# Side-chain swaps in a minibinder against a Vibrio ASCH domain protein

The surface covered by this binder, on an ASCH domain-containing protein from Vibrio, is made of several strands, their neighboring loops and a short helical stretch, and it carries many lysines and arginines. The binder was a three-helix miniprotein of 83 residues.

Target sequence: MFESVDFESVTRGSRRASTNEPVTITHSTKKNGTQEHIYRLSRNTLDKLSLVYGDRVDILYNKEQTVCRIQKVEKGGLKLGQQVKDNENSAALVRVVFRPEIHPDLLTMAKSIRNPERDKCKYGFKDERIEYKEGCLTFELELVD

Starting binder: SLLELGLTGREFDNLVDVLGDYIWDLQEYRDEYGVPISTKEVMEIAKILIAAYIKKFLAEKGINVTEEEAIEYAEELYNDLMA

Predicted starting complex, target first:
């Protein structure tokens, strides 16, 4: 009976997931209808991967689109941006215009998990299903909203 | 605080994301066109933008706040973003 109800905690104490979360992926729709994926890596994650702002990365998914890999490349790829310039502890961002023929439709996936009336979703990693290697982050997606 | 006004954690996180978007876009514009403003100035501009967004967002929920109150709420989002 209540399986389709989208509950939200009114007492959730931790908001740190948005600032201290090792990695998040946001799929959002802008006012003009443009959709994008925003990959955010905490500074601590950069350090664990031996990455710096300006390094270039490729973003990969398995066939089932349940696991994401972000790995350093020497040529091509997308540049890790410093979200707040002059803040040495800033998160790094990669922004990608969503192309349905190439990228997983993370928003449609989120709608199928929780009610369809959204234009934005956020994924993190599933507990302990995250692997740090030099220049390479691999994690299993978990919808965190 | 915004949470004491009844915002959910999701709503709060979405506002932080909007602030982050403003900061990013302003920095990209500054750097692309060589606008001579500091990152500190970018953050002051973004504060004005997010305060206006907060005011509109709250008004749509039936909560009317002054510009000064909206700025204080913007500081709350900055504290979260910069932590």

Every structure and every effect on binding here came from a structure prediction model and its assessment of the interface, with nothing measured.

At the start, the binder's first helix made most of the contacts. Its D17, D21 and D31 paired with basic target residues, while its W24 lay against target G81, Q83, L93 and R95. Each trial made swaps in the parent sequence, meaning the best binder up to that point.

## Trial 1: G to D at position 9, W to T at position 24

This pair of first-helix swaps ranked worse. Binder G9 had only grazed target R15, but W24 had covered a broad patch that threonine is probably too small to fill. The model could not place the variant with confidence, and neither swap was isolated.

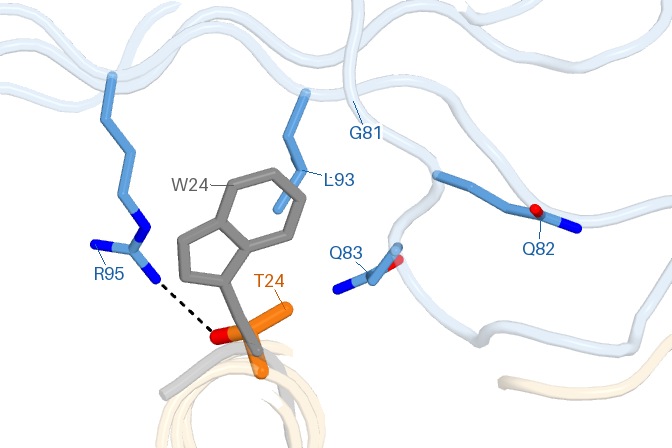
W to T at position 24, with the old side chain gray, the new one orange, and target G81, Q82, Q83, L93 and R95 blue. Each close-up shows one of several predicted models, with close polar atoms joined by dashes; the text counts only contacts that most of the models share.

## Trial 2: T to A at position 39

Predicted affinity was essentially unchanged, so the parent sequence stayed. In the second helix, T39 had rested on target D86, which alanine hardly reached. Elsewhere, binder D21 gained a salt bridge to target R40 while binder R10 lost one to target D145, so gains and losses may have canceled.

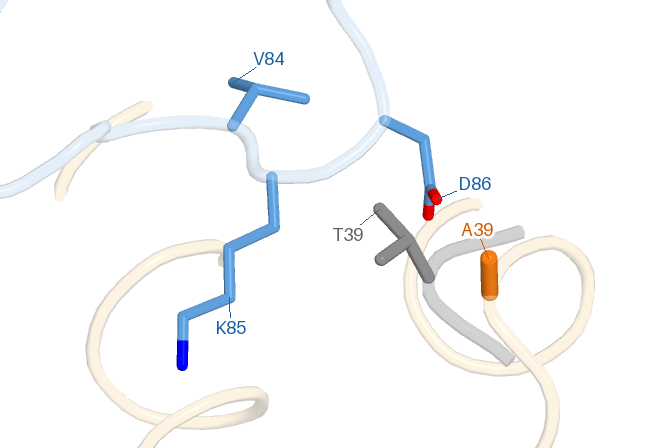
T to A at position 39, beside target V84, K85 and D86.

## Trial 3: G to W at position 9, D to E at position 80

Together these were computed to be favorable, and both were kept. The large ring of W9 settled against target G13 and S14. In the third helix, E80 traded the aspartate's hydrogen bond to target S18 for one to T19, plus packing against A17. Binder D13 also engaged target S18 and K122, and binder N14 bonded to target K120, so the benefit may have been spread widely.

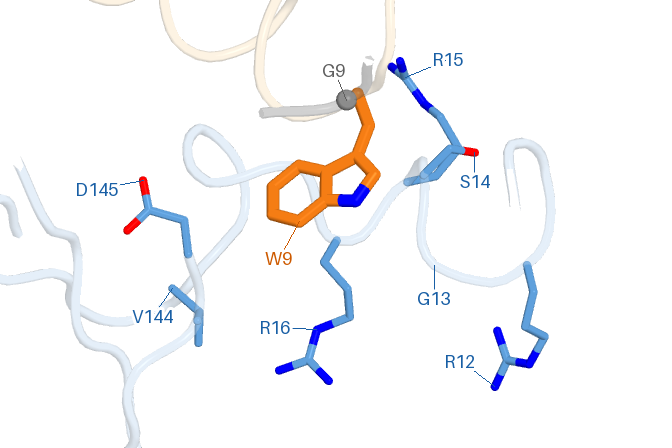
G to W at position 9, near target G13, S14 and R15.

## Trial 4: D to E at position 31

This conservative swap lowered predicted affinity. D31, in the first helix, had formed a salt bridge with target K85, whereas glutamate found no lasting partner. Binder D13 also lost its links to target S18 and K122. Since the charge was the same, side-chain length probably mattered.

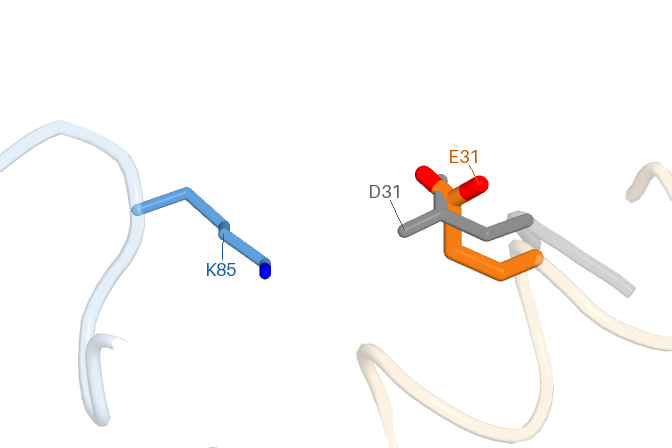
D to E at position 31, with target K85.

## Trial 5: W to I at position 24

Isoleucine ranked far worse. It still touched target Q83, L93 and R95 but no longer reached G81, and binder D21 lost its salt bridge to target R95. Hydrophobicity alone was apparently not enough: a flat indole can lie over a glycine and along an arginine in a way that a branched side chain cannot.

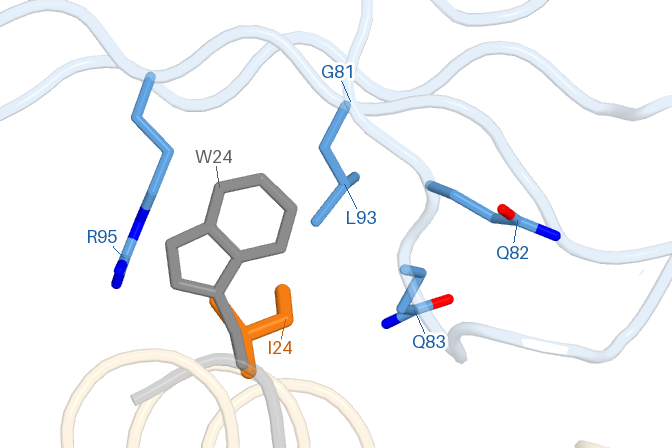
W to I at position 24, facing target G81, Q83, L93 and R95.

## Trial 6: R to A at position 10, N to A at position 14, T to A at position 39

By the model, the triple alanine variant was less likely to bind. A10 touched target D145 and removed a positive charge near target R118, but A14 gave up the hydrogen bond to target K120, and A39 the one to target D86. Salt bridges from binder D13 to target K122 and binder D17 to target K120 also disappeared. The thinner polar network was a plausible cause.

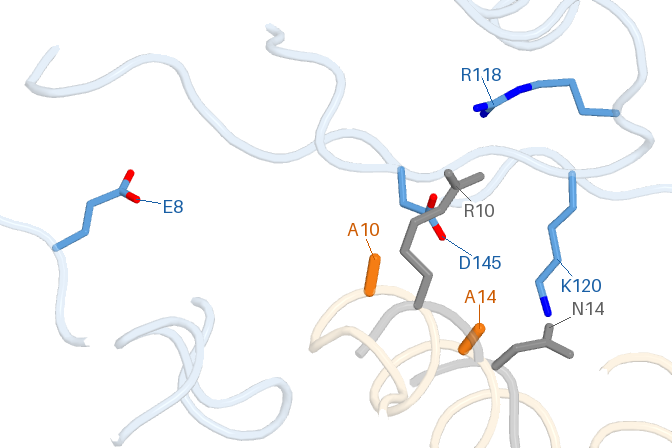
R to A at position 10 and N to A at position 14, near target R118, K120 and D145.

## Trial 7: L to H at position 3, R to K at position 10

The combination was computed to be unfavorable. Loop position 3 made no stable target contact with either residue. Where R10 had sat near target R118, K10 paired with target D6 but approached another positive charge, target R114. Binder D17 lost its bridge to target K120, and binder E80 its bond to target T19, perhaps outweighing the new pair.

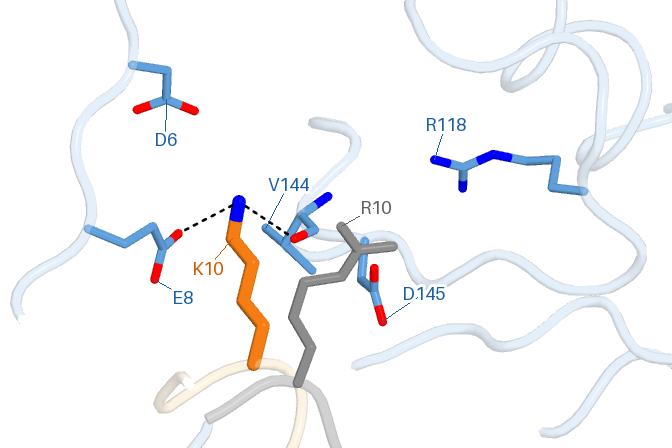
R to K at position 10, near target D6, R118 and D145.

## Trial 8: F to W at position 12, N to Q at position 14, R to E at position 30

These three first-helix swaps ranked far worse. In the parent sequence, F12 had no persistent contact, N14 bonded to target K120, and R30 skimmed target K85. No reliable complex emerged for the variant, so the contacts could not show which swap was responsible.

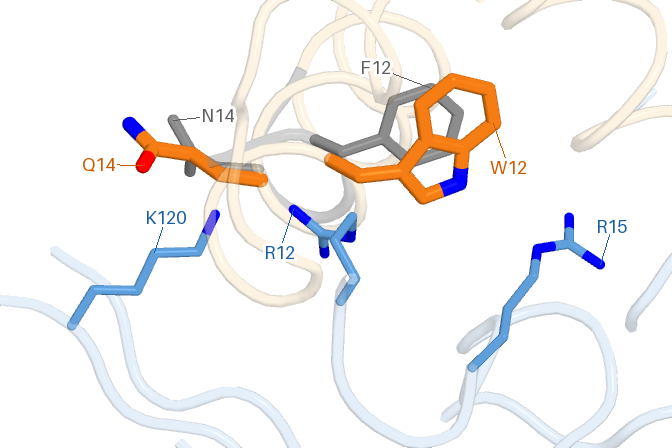
F to W at position 12 and N to Q at position 14, with target R12, R15 and K120.

## Trial 9: F to I at position 12, M to V at position 43, E to D at position 80

Predicted affinity was higher, and all three entered the parent sequence. Position 12 still lacked a steady partner, and position 43, in the second helix, still only brushed target V84. The restored D80 held target T19 through a backbone hydrogen bond. Binder T39 gained a bond to the backbone of target K85, and binder R10 moved clear of target R118, which suggests a subtle change in seating.

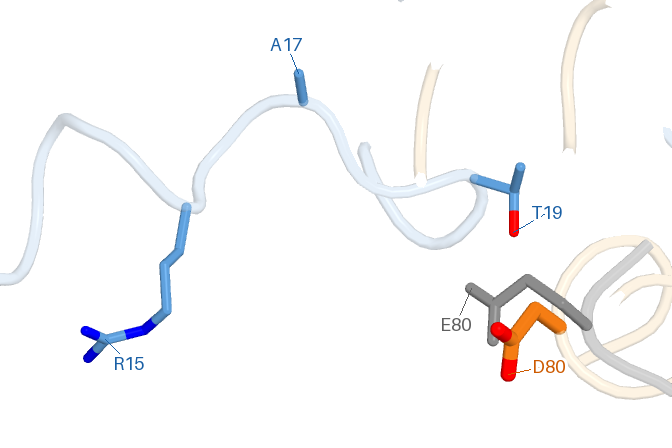
E to D at position 80, beside target R15, A17 and T19.

## Trial 10: R to E at position 10

The charge reversal ranked about level and was not kept. Arginine had formed a salt bridge with target D145 while lying close to target R114, and glutamate retained only the packing against D145. Losing an attraction and a repulsion together may have balanced out.

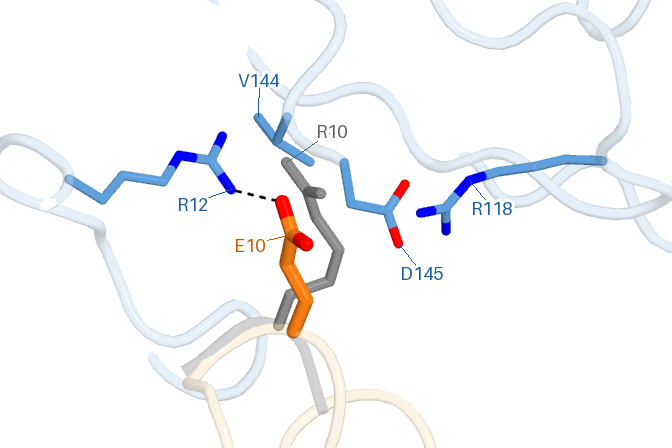
R to E at position 10, near target R118, V144 and D145.

## Trial 11: R to P at position 30

Predicted affinity was much lower with proline. The swap removed a like charge beside target K85, but that lysine lost binder D31 and paired with binder E28 instead. Binder D13 also let go of target K122, and binder W24 of target Q82. Proline cannot donate a backbone hydrogen bond, so it probably distorted the first helix.

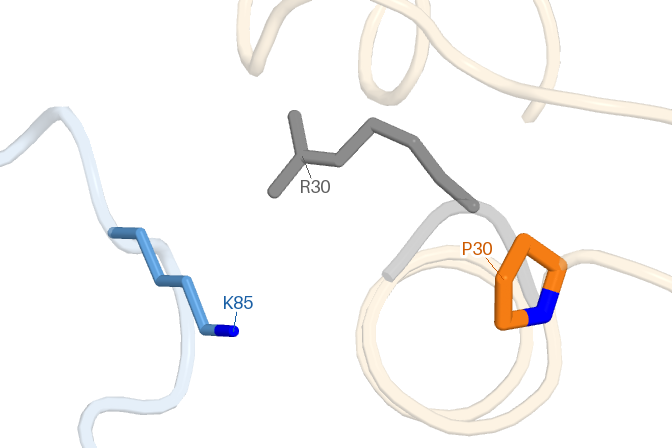
R to P at position 30, with target K85.

## Trial 12: V to H at position 16, V to I at position 43, D to Y at position 80

This set ranked worse. H16, in the first helix, lost the valine's packing against target T19, and Y80 only skirted target S18 and T19, without the earlier backbone bond. I43 stayed marginal to target V84. A looser hold around target T19 was the likeliest explanation.

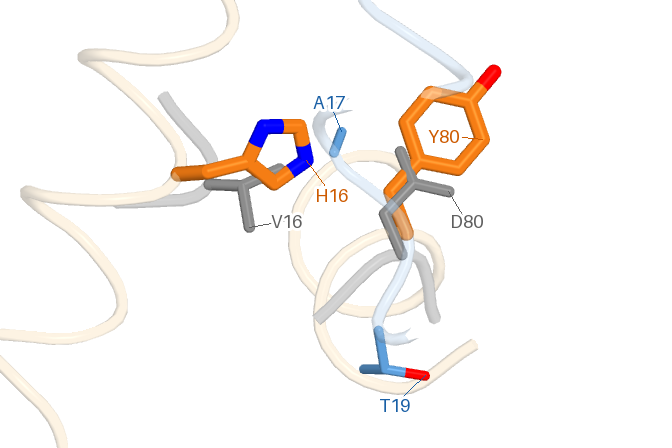
D to Y at position 80 and V to H at position 16, with target A17 and T19.

## Trial 13: T to A at position 39

This time the swap was computed to be favorable, and it was carried forward. Alanine gave up the threonine's hydrogen bonds to target K85 and D86 but stayed packed against both, so the contacts did not explain the gain. The same swap had been neutral in trial 2, suggesting that its value depended on the surrounding sequence.

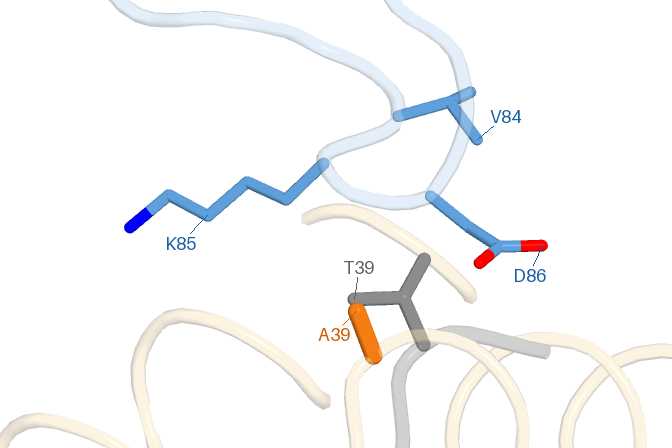
T to A at position 39, beside target V84, K85 and D86.

## Trial 14: A to Q at position 83

Predicted affinity hardly moved, and alanine stayed. The binder's last residue went from light contact with target R16 and N20 to equally light contact with T19 and N20, as might be expected of a loose chain end.

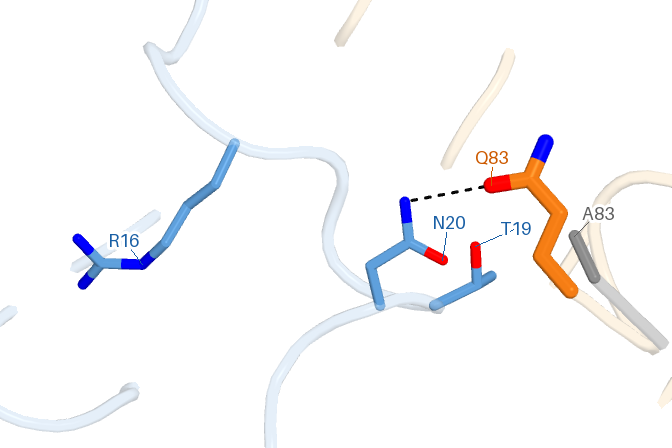
A to Q at position 83, near target R16, T19 and N20.

## Trial 15: D to G at position 17

Glycine made binding far less likely, by the model, which found no dependable arrangement for the complex. D17 had bridged both target K120 and K122. The swap removed that charge and may also have destabilized the first helix, two effects this trial could not separate.

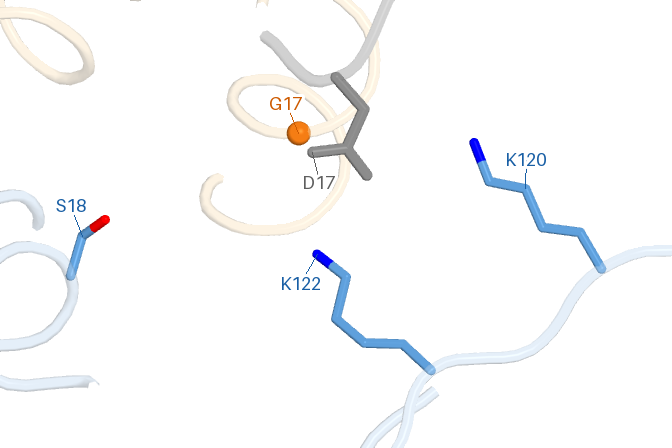
D to G at position 17, facing target S18, K120 and K122.

## Trial 16: R to F at position 30, A to I at position 39, M to S at position 82

The variant ranked far worse and could not be confidently positioned. Previously, R30 had been near target K85, A39 against target K85 and D86, and the third helix's M82 against target V84 and N87. All three faced one target loop, where either added bulk or lost methionine packing could have spoiled the fit.

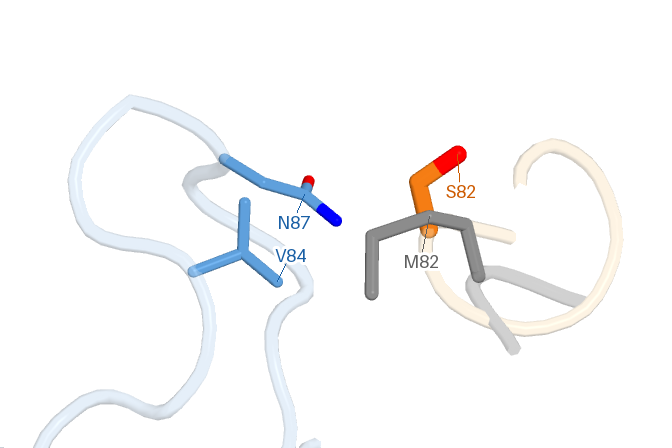
M to S at position 82, with target V84 and N87.

## Trial 17: D to M at position 13, W to T at position 24, Y to W at position 78

These swaps were computed to be strongly unfavorable. M13 touched target K122 but could not replace the aspartate's salt bridge or its bond to target S18. T24 kept only target Q83 from the tryptophan's patch, and binder D21 again lost target R95. W78, in the third helix, packed more closely on target V84, apparently too little to compensate.

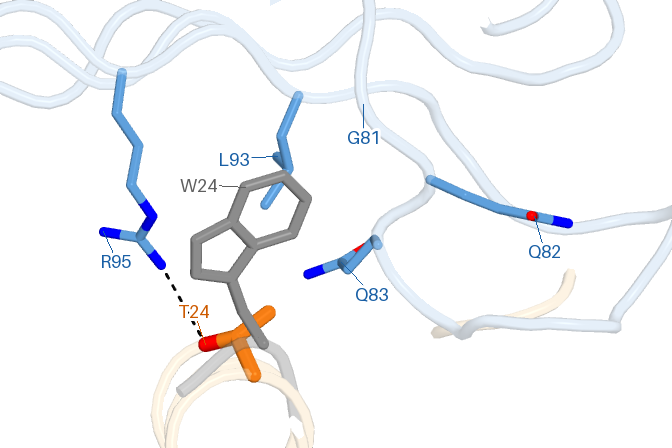
W to T at position 24, facing target G81, Q82, Q83, L93 and R95.

## Trial 18: D to S at position 13, G to Q at position 20

Predicted affinity fell steeply with this first-helix pair. S13 rested on target A17 in place of the bonds to target S18 and K122. Q20 bonded to target Q83, which glycine had only grazed, and touched target L93, while binder W24 lost target Q82. The missing charge, crowding beside the tryptophan, or both may have been responsible.

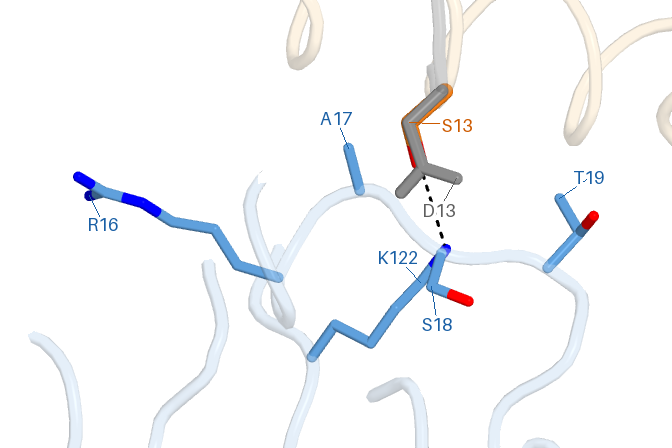
D to S at position 13, near target A17, S18 and K122.

## The best design and what the target favors

The design from trial 13 was the best overall and ranked far better than the start. It carried G to W at position 9, F to I at position 12, T to A at position 39 and M to V at position 43.

Final binder: SLLELGLTWREIDNLVDVLGDYIWDLQEYRDEYGVPISAKEVVEIAKILIAAYIKKFLAEKGINVTEEEAIEYAEELYNDLMA

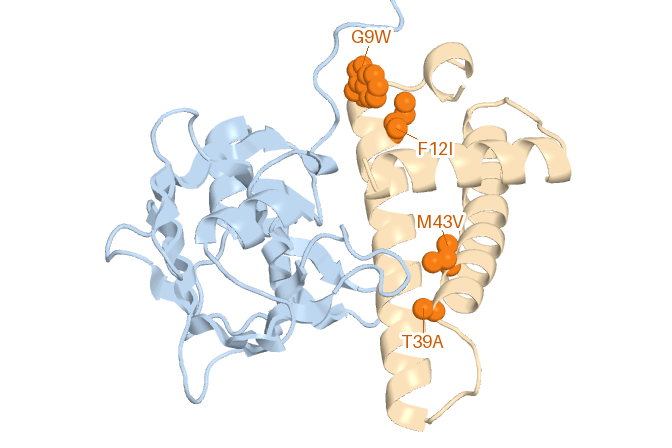
The final complex, with the target pale blue, the binder pale orange and side chains that differ from the start as orange spheres.

The predictions favor an unbroken first helix that presents acids to the target's basic residues: binder D13 to target K122, D17 to target K120 and K122, D21 to target R95, and D31 to target K85. They also favor tryptophan at binder position 24, spread across target G81, Q82, Q83, L93 and R95. Around that core, the best model had binder N14 bonded to target K120, binder V16 against target T19, and binder Q27, a small A39 and a hydrophobic M82 along the target loop from Q83 to N87. Binder W9, I12 and V43 arrived in groups, so their individual worth is unknown.

Binder positions 10 and 83 each tolerated a single swap. The predictions argue against shrinking W24, lengthening D31, or putting proline at position 30 or glycine at position 17. Removing the acid at position 13 also looks best avoided, although it was only tried alongside other swaps.